Student: The target is MwoI, a type II restriction enzyme from Methanothermobacter wolfeii. The site combines helices near both ends of the chain with a strand and nearby loops.

The target sequence is: MKNPKFTENQKEIEKEEFEFLQKLNFIIKESLELFNTNLKNSMKFINYITLPIIMASIESKSFNPFSEIIEKHIAFILNSKMNSLGYKFLPLGYSSDLTYENDNSIIHIDIKTANLENPSDFKDTVPLGINQSSYPGVLDCKIRGKNIKADCKKIKVYPNIPTTYNNKLTITNALLFIYPDYKEIIDEIREDYIAIRELISINLKDILTPIEGSLEEFLNYKPSNEKKRLEPILDNIVRGYFIHDKLRHEFSENVEKDLEEFEKKIIGIAKKLKEREIKPVAILSISIPNGELAPHYDDEIVSGKSWGSSFRYHYKKSGNSVFKGLDNKASRAVFLHINKEYLPVLKKYFDPITVYELTEKRL

The starting nanobody, numbered sequentially, is: QVQLQESGGGLVQAGGSLRLSCAASGFTFSRYAMGWYRQAPGKEREFVAFIYLGGSTNYADSVKGRFTISRDNAKNTVYLQMNSLKPEDTAVYYCAAWGNEASVWNDYWGQGTQVTVSS

Here is the predicted structure of the unmutated complex.
Amino acid sequence: MKNPKFTENQKEIEKEEFEFLQKLNFIIKESLELFNTNLKNSMKFINYITLPIIMASIESKSFNPFSEIIEKHIAFILNSKMNSLGYKFLPLGYSSDLTYENDNSIIHIDIKTANLENPSDFKDTVPLGINQSSYPGVLDCKIRGKNIKADCKKIKVYPNIPTTYNNKLTITNALLFIYPDYKEIIDEIREDYIAIRELISINLKDILTPIEGSLEEFLNYKPSNEKKRLEPILDNIVRGYFIHDKLRHEFSENVEKDLEEFEKKIIGIAKKLKEREIKPVAILSISIPNGELAPHYDDEIVSGKSWGSSFRYHYKKSGNSVFKGLDNKASRAVFLHINKEYLPVLKKYFDPITVYELTEKRL
Amino acid sequence: QVQLQESGGGLVQAGGSLRLSCAASGFTFSRYAMGWYRQAPGKEREFVAFIYLGGSTNYADSVKGRFTISRDNAKNTVYLQMNSLKPEDTAVYYCAAWGNEASVWNDYWGQGTQVTVSS
Repeated sequence: MKNPKFTENQKEIEKEEFEFLQKLNFIIKESLELFNTNLKNSMKFINYITLPIIMASIESKSFNPFSEIIEKHIAFILNSKMNSLGYKFLPLGYSSDLTYENDNSIIHIDIKTANLENPSDFKDTVPLGINQSSYPGVLDCKIRGKNIKADCKKIKVYPNIPTTYNNKLTITNALLFIYPDYKEIIDEIREDYIAIRELISINLKDILTPIEGSLEEFLNYKPSNEKKRLEPILDNIVRGYFIHDKLRHEFSENVEKDLEEFEKKIIGIAKKLKEREIKPVAILSISIPNGELAPHYDDEIVSGKSWGSSFRYHYKKSGNSVFKGLDNKASRAVFLHINKEYLPVLKKYFDPITVYELTEKRL
Repeated sequence: QVQLQESGGGLVQAGGSLRLSCAASGFTFSRYAMGWYRQAPGKEREFVAFIYLGGSTNYADSVKGRFTISRDNAKNTVYLQMNSLKPEDTAVYYCAAWGNEASVWNDYWGQGTQVTVSS
């Protein structure tokens, strides 16, 4: 079904997707300085909740270490701005990070982070769960690189999110934040973590012991031996910090002094995170086509490697990255920010046409 | 060559009306969101009104009910109808556009037009 004509409904879908992309890009671009300030301030105001999430995320090869913090700050910005534009938040059960609606549309916004050292997460693609958009996916007929059947090449998988719901158009966007590798920061945090464990072992044992094992388990977490569940480790750390904070007023003076030192060391970790390059290398805003548009886009634009694995949306500029029914020029993937210090490294991963546009625009 | 040219500013008495116009060229007007900002002497530039390419609008609280933004895609022009003007509306009014033709986000600004509201 190559080059079919767009129906009037399909043209209207792309117009609505493009119009929302413009609204989203305006919000994020205008709020970019506030976002960077809030991220720095969160590193200063580590209360007992934020740091365990950071520490629990740091050692996992299967986690982007800052995705939760970035999601919370973007959610704060979006919630305050989207309501002023007539969108209201929907606490839906879908896999989307953020869901909104107005009279005409249901909006799914998924916040993605990628490490610069893992180009498969950002090079011409963005990670996309099968239930984070209405677009059908394609999987290889493989388990661990081996074909399941000799004559099976691809399996089509349909998402649970419909193309429309209650006469409202489903629109899906991704915000992709690309960050440098954080191994050096992890090593520095490990030193402070050891100091924290000494406080727990000697001075705070009875109060903080419930979380000590989870912190140690997190730092030793190895995803290469099948999926160890990281979520229970994170939950124990967060729950331990909630209990500690809630009971603080009942502590003796000696315990209170040791808690103050504990907090000082946690703030020191936050300071190290603030002073390291925890700034996006690049920010992209991406409009994923509605599933009704599937006949007009490449068959494998949303694809995954194996059963149950994550899918990726391939936003390659050649035809997959434009609104084909609008004018075949307007981009579905838009750079909102590039850190010029990393532009030479990014040239390694982006196609020559994209690199030319970035340099011509003098980001 | 992108250009945004404001017009329609001037001196008006309190309670009066003005209509600002902004003629645009050098980009695909129908694909850009358009807006008005203003800057009074000694103050920071502030948001006034915004109109998305689909026609939905947003206003600063200080101008809601008094100001109306509109656009004419055939004439590549955005308008700001300002009614019930107050001395605190005195400012330089700037037209702005936001959008993209390719994969990089752009913002464009006009030169501004003076609006003075006398008591």

How do they meet?

Tutor: All structures and binding effects here are predicted, not measured. The binder's CDR2 lies against the target helix bearing Q22, K23 and F26. In CDR3, S103 and W105 form backbone hydrogen bonds with target strand residue F335.

Student: Is the V104W variant predicted to bind more tightly or more loosely than the start?

Tutor: Far more loosely. This CDR3 valine rests against target K361. With tryptophan, no reliable pose emerges, perhaps because the ring is too bulky. The start remains our baseline, the best design so far.

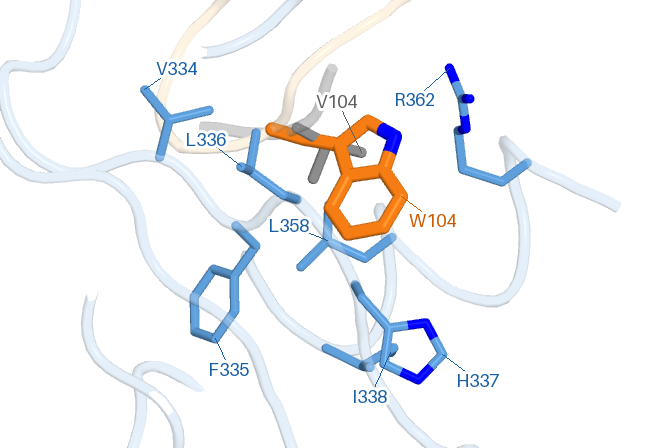
V104W near target F335 and L358, with the old side chain gray, the new one orange and target residues blue. The close-ups each come from a single predicted structure, whose polar contacts are dashed; the text counts only contacts that most of the models share.

Student: How does F50V fare against the baseline?

Tutor: Far better in the prediction, so it becomes the baseline. The smaller CDR2 side chain still touches target F26, and binder Y52 now reaches that ring too. Valine probably leaves room for both.

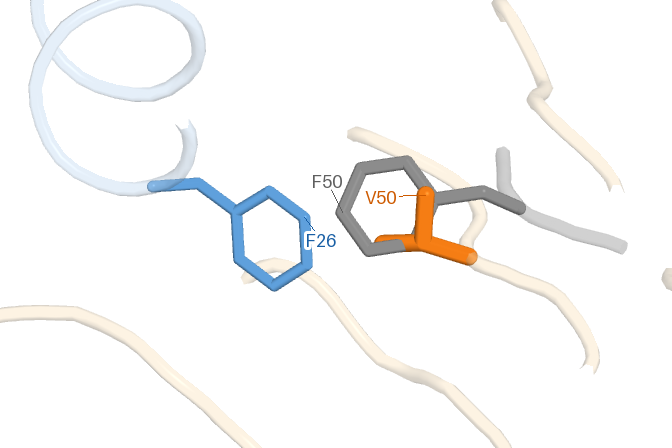
F50V beside target F26.

Student: After S103F, is modelled binding more or less avid?

Tutor: Less avid, it seems. Phenylalanine keeps the backbone bond to target F335 and adds packing against K316, S321 and A333. However, binder V50 and Y52 lose target F26, suggesting that fitting the ring shifts CDR2.

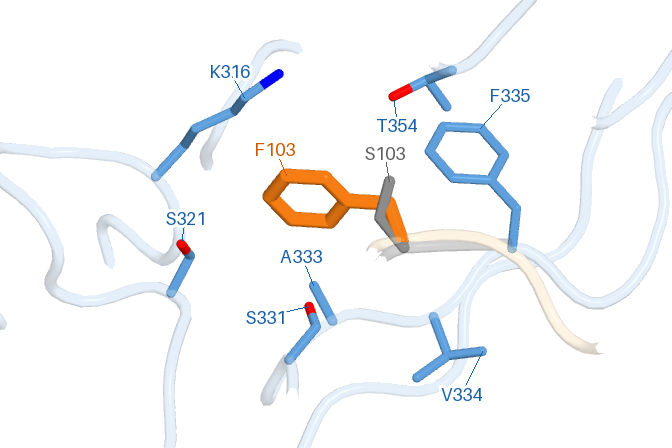
S103F among target K316, S321, A333 and F335.

Student: Is S56D+N58D+A102G expected to bind worse?

Tutor: No, better, and all three carry forward. In CDR2, D56 turns a hydrogen bond with target K23 into a salt bridge, while D58 only grazes target S84 and L85. CDR3 position 102 stays marginal, but binder V104 gains target K361 and L363. The charge pairing plausibly helps, though no substitution is isolated.

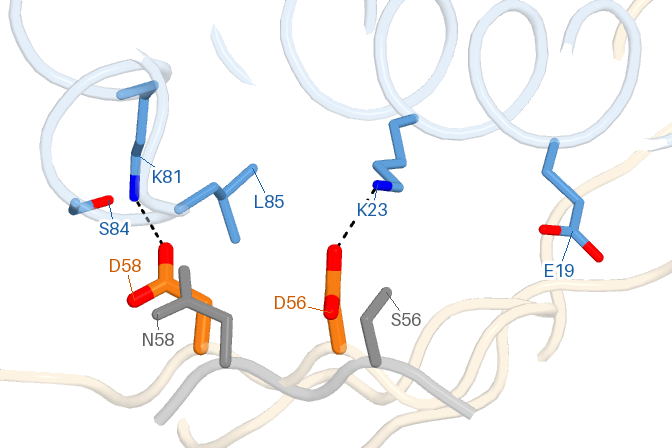
N58D and S56D near target K23, S84 and L85.

Student: Does L53N sacrifice predicted binding strength?

Tutor: No, strength is about preserved, and the baseline stays. This CDR2 position gives up target F18 and E19 but keeps Q22. Contacts also shift elsewhere, so leucine's packing may be dispensable or compensated.

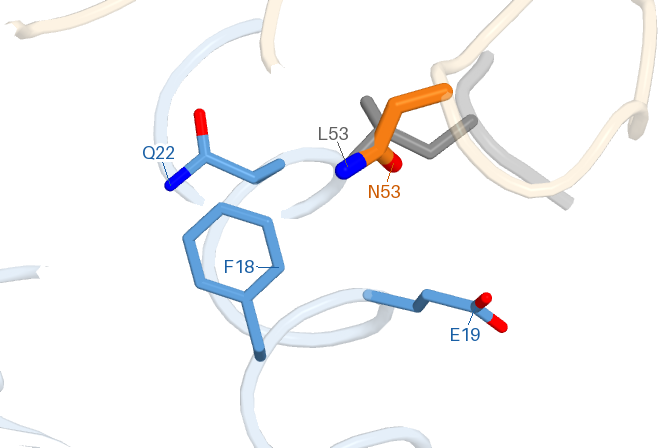
L53N beside target F18, E19 and Q22.

Student: Does V50W+V104W bind more tightly or more loosely in the model?

Tutor: Far more loosely, with no trustworthy pose. In the baseline, V50 meets target F26, and V104 nestles among target F335, E357, L358, K361 and L363. Tryptophan may overfill either space, consistent with the earlier results at both positions.

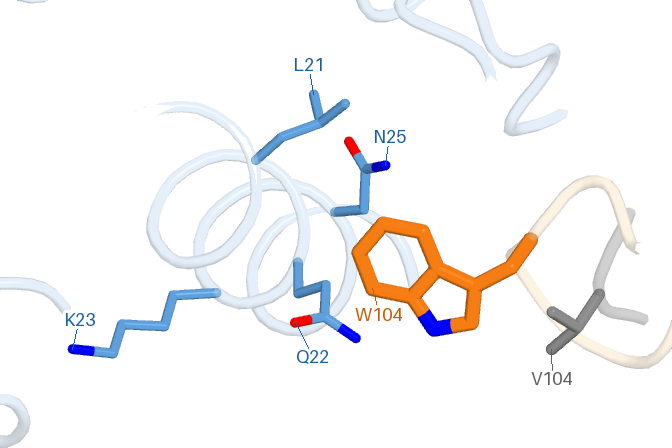
V104W, with the old binder overlaid on the new pose, near target L21, Q22, K23 and N25.

Student: How does D56S+G102A+V104E compare?

Tutor: It is predicted to fare far worse. Binder S56 drops back to a hydrogen bond with target K23, while A102 gains a backbone bond to target S331. Binder E104 forms a salt bridge with target K361 but sits near the negative E357. Repulsion there may compound the loss of the K23 bridge.

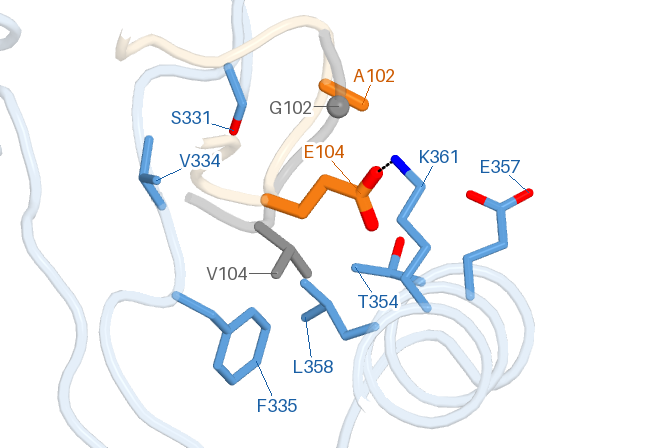
V104E and G102A near target S331, E357 and K361.

Student: After Y52W+L53H+D56E, is computed binding more or less avid?

Tutor: Apparently neither, so the baseline holds. Binder W52 adds packing against target Q22, and H53 hydrogen-bonds to that same glutamine. Binder E56 keeps the bridge to target K23 but approaches the like-charged E19. Gains and costs may cancel.

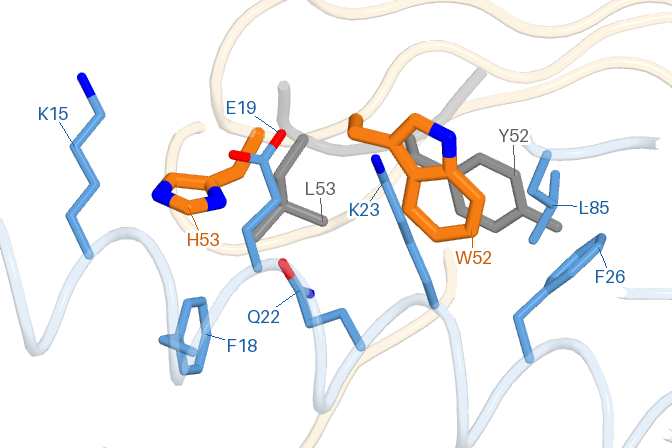
Y52W and L53H near target E19, Q22, K23 and F26.

Student: Does L53S+N100Y+N106T sacrifice strength?

Tutor: No, predicted strength improves slightly, making this the baseline. Binder S53 trades packing for hydrogen bonds to target Q22. In CDR3, N100 touches only target V334, whereas Y100 also covers F18, A330 and S331, bonding to the S331 backbone. Binder T106 keeps target K361 and adds a bond to the R362 backbone. Their shares of the gain cannot be separated.

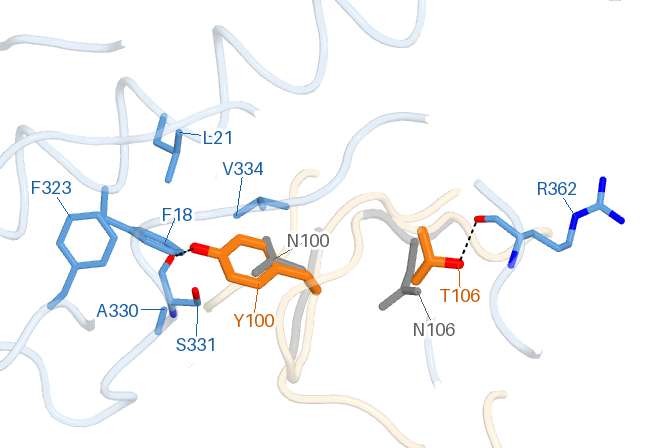
N100Y and N106T near target F18, S331, V334 and R362.

Student: Is A33E+Y100N going to bind worse?

Tutor: Yes, far worse by prediction, without a dependable pose. In the baseline, CDR1's A33 fits against target Q22, where a longer, charged side chain may lack room. Tyrosine's broad packing is removed too, but earlier baselines manage with N100, which casts suspicion on A33E.

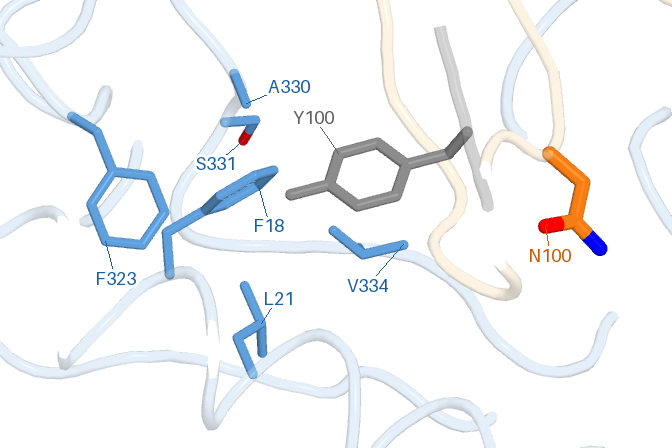
Y100N near target F18, A330, S331 and V334.

Student: Is Y32S predicted to bind more tightly or more loosely?

Tutor: Neither; it binds about as well, and the baseline keeps tyrosine. Either CDR1 side chain merely brushes target Q22, so the ring apparently contributes little to the interface.

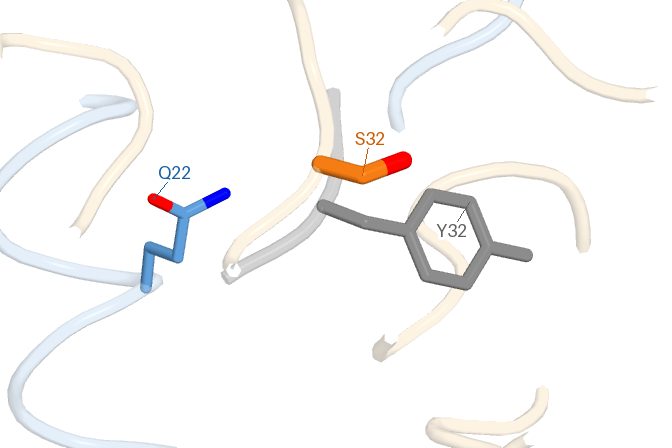
Y32S beside target Q22.

Student: How does W98R+Y100N+T106N fare?

Tutor: Far worse in the model, and its placement is uncertain. Two substitutions restore asparagines tolerated earlier. The other replaces CDR3's W98, which lies against target F26, with a flexible, charged arginine. That is the likeliest cause, though it is not tested alone.

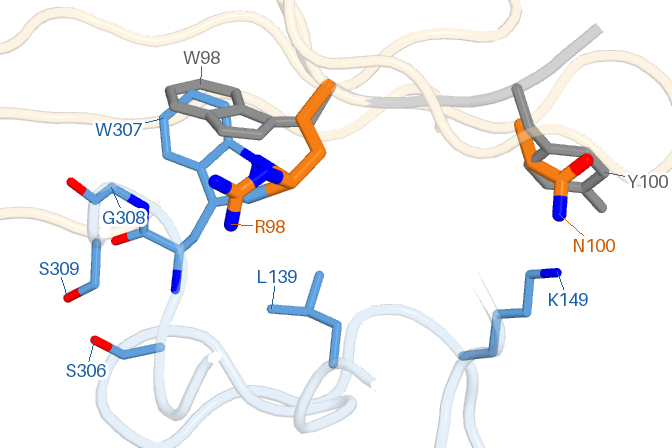
Y100N and W98R, with the old binder overlaid on the new pose, near target L139, K149 and W307.

Student: After S103W+V104K, is binding more or less avid?

Tutor: Less avid, the prediction suggests. Binder W103 keeps the backbone bond to target F335 and reaches Y315, K316 and others, but loses serine's hydrogen bonds to E357. Binder K104 retains only target L358 of valine's partners, bonding to its backbone. Extra packing seemingly fails to repay those losses.

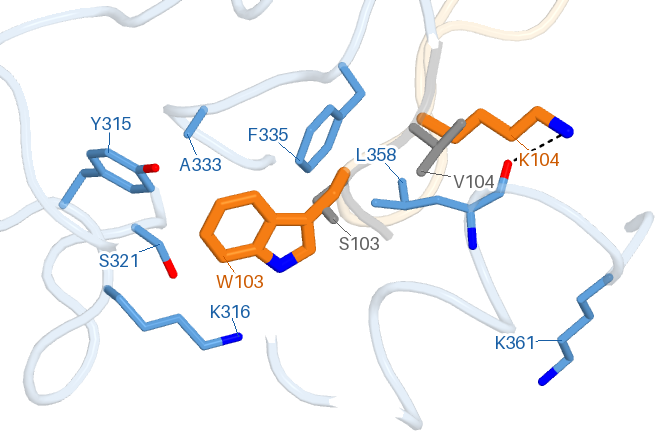
S103W and V104K near target Y315, K316, F335 and L358.

Student: Does Y32Q+V50W+V104N sacrifice strength?

Tutor: Yes, predicted strength falls sharply. Binder Q32 remains peripheral. W50 touches target F26, but binder Y52 loses that ring, echoing the start with F50. The polar N104 keeps only target L358. Crowding at 50 and poorer packing at 104 could both contribute.

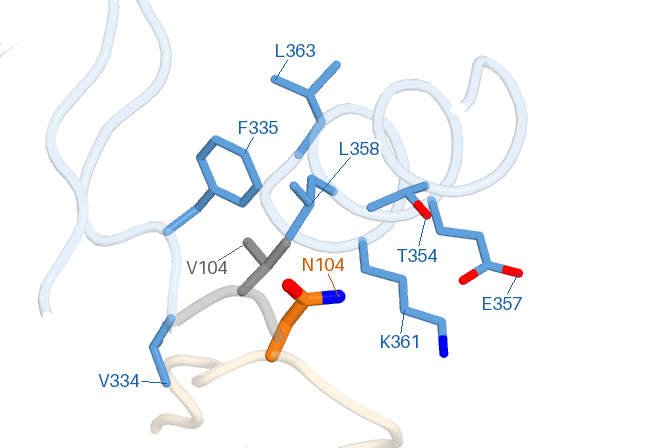
V104N among target E357, L358, K361 and L363.

Student: Which design ranks best overall?

Tutor: The one carrying F50V+L53S+S56D+N58D+N100Y+A102G+N106T, predicted to bind far better than the start, with a confidently modelled interface.

Its sequence is: QVQLQESGGGLVQAGGSLRLSCAASGFTFSRYAMGWYRQAPGKEREFVAVIYSGGDTDYADSVKGRFTISRDNAKNTVYLQMNSLKPEDTAVYYCAAWGYEGSVWTDYWGQGTQVTVSS

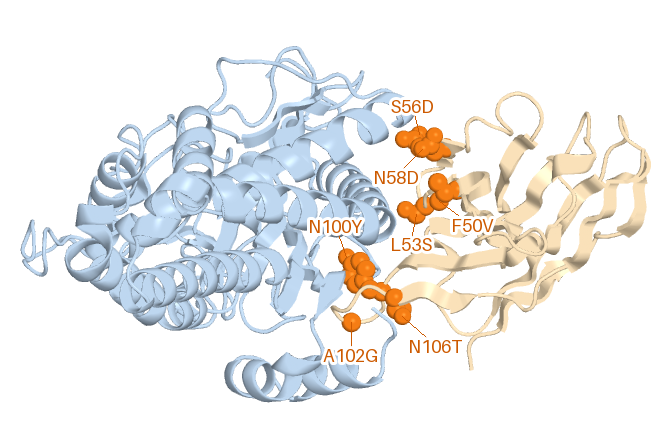
The final complex, with the target pale blue, the binder pale orange and side chains that differ from the start as orange spheres.

Student: What does this target want from a binder?

Tutor: The predictions favor a hydrophobic cluster around target F26, built from binder F47, Y52, W98 and W105, with a compact valine at 50, the clearest single gain. In CDR3, they favor backbone pairing of S103 and W105 with target F335, a small polar side chain at 103, and valine at 104 against target L358, K361 and L363.

Around that core, they favor an acidic residue at binder 56 facing target K23, tyrosine at 100 and threonine at 106, although the evidence comes from combined substitutions. Binder positions 32 and 53 appear tolerant. The predictions argue against aromatic bulk at 50, 103 or 104 and, less directly, against polar or charged side chains at 104, glutamate at 33 and arginine at 98.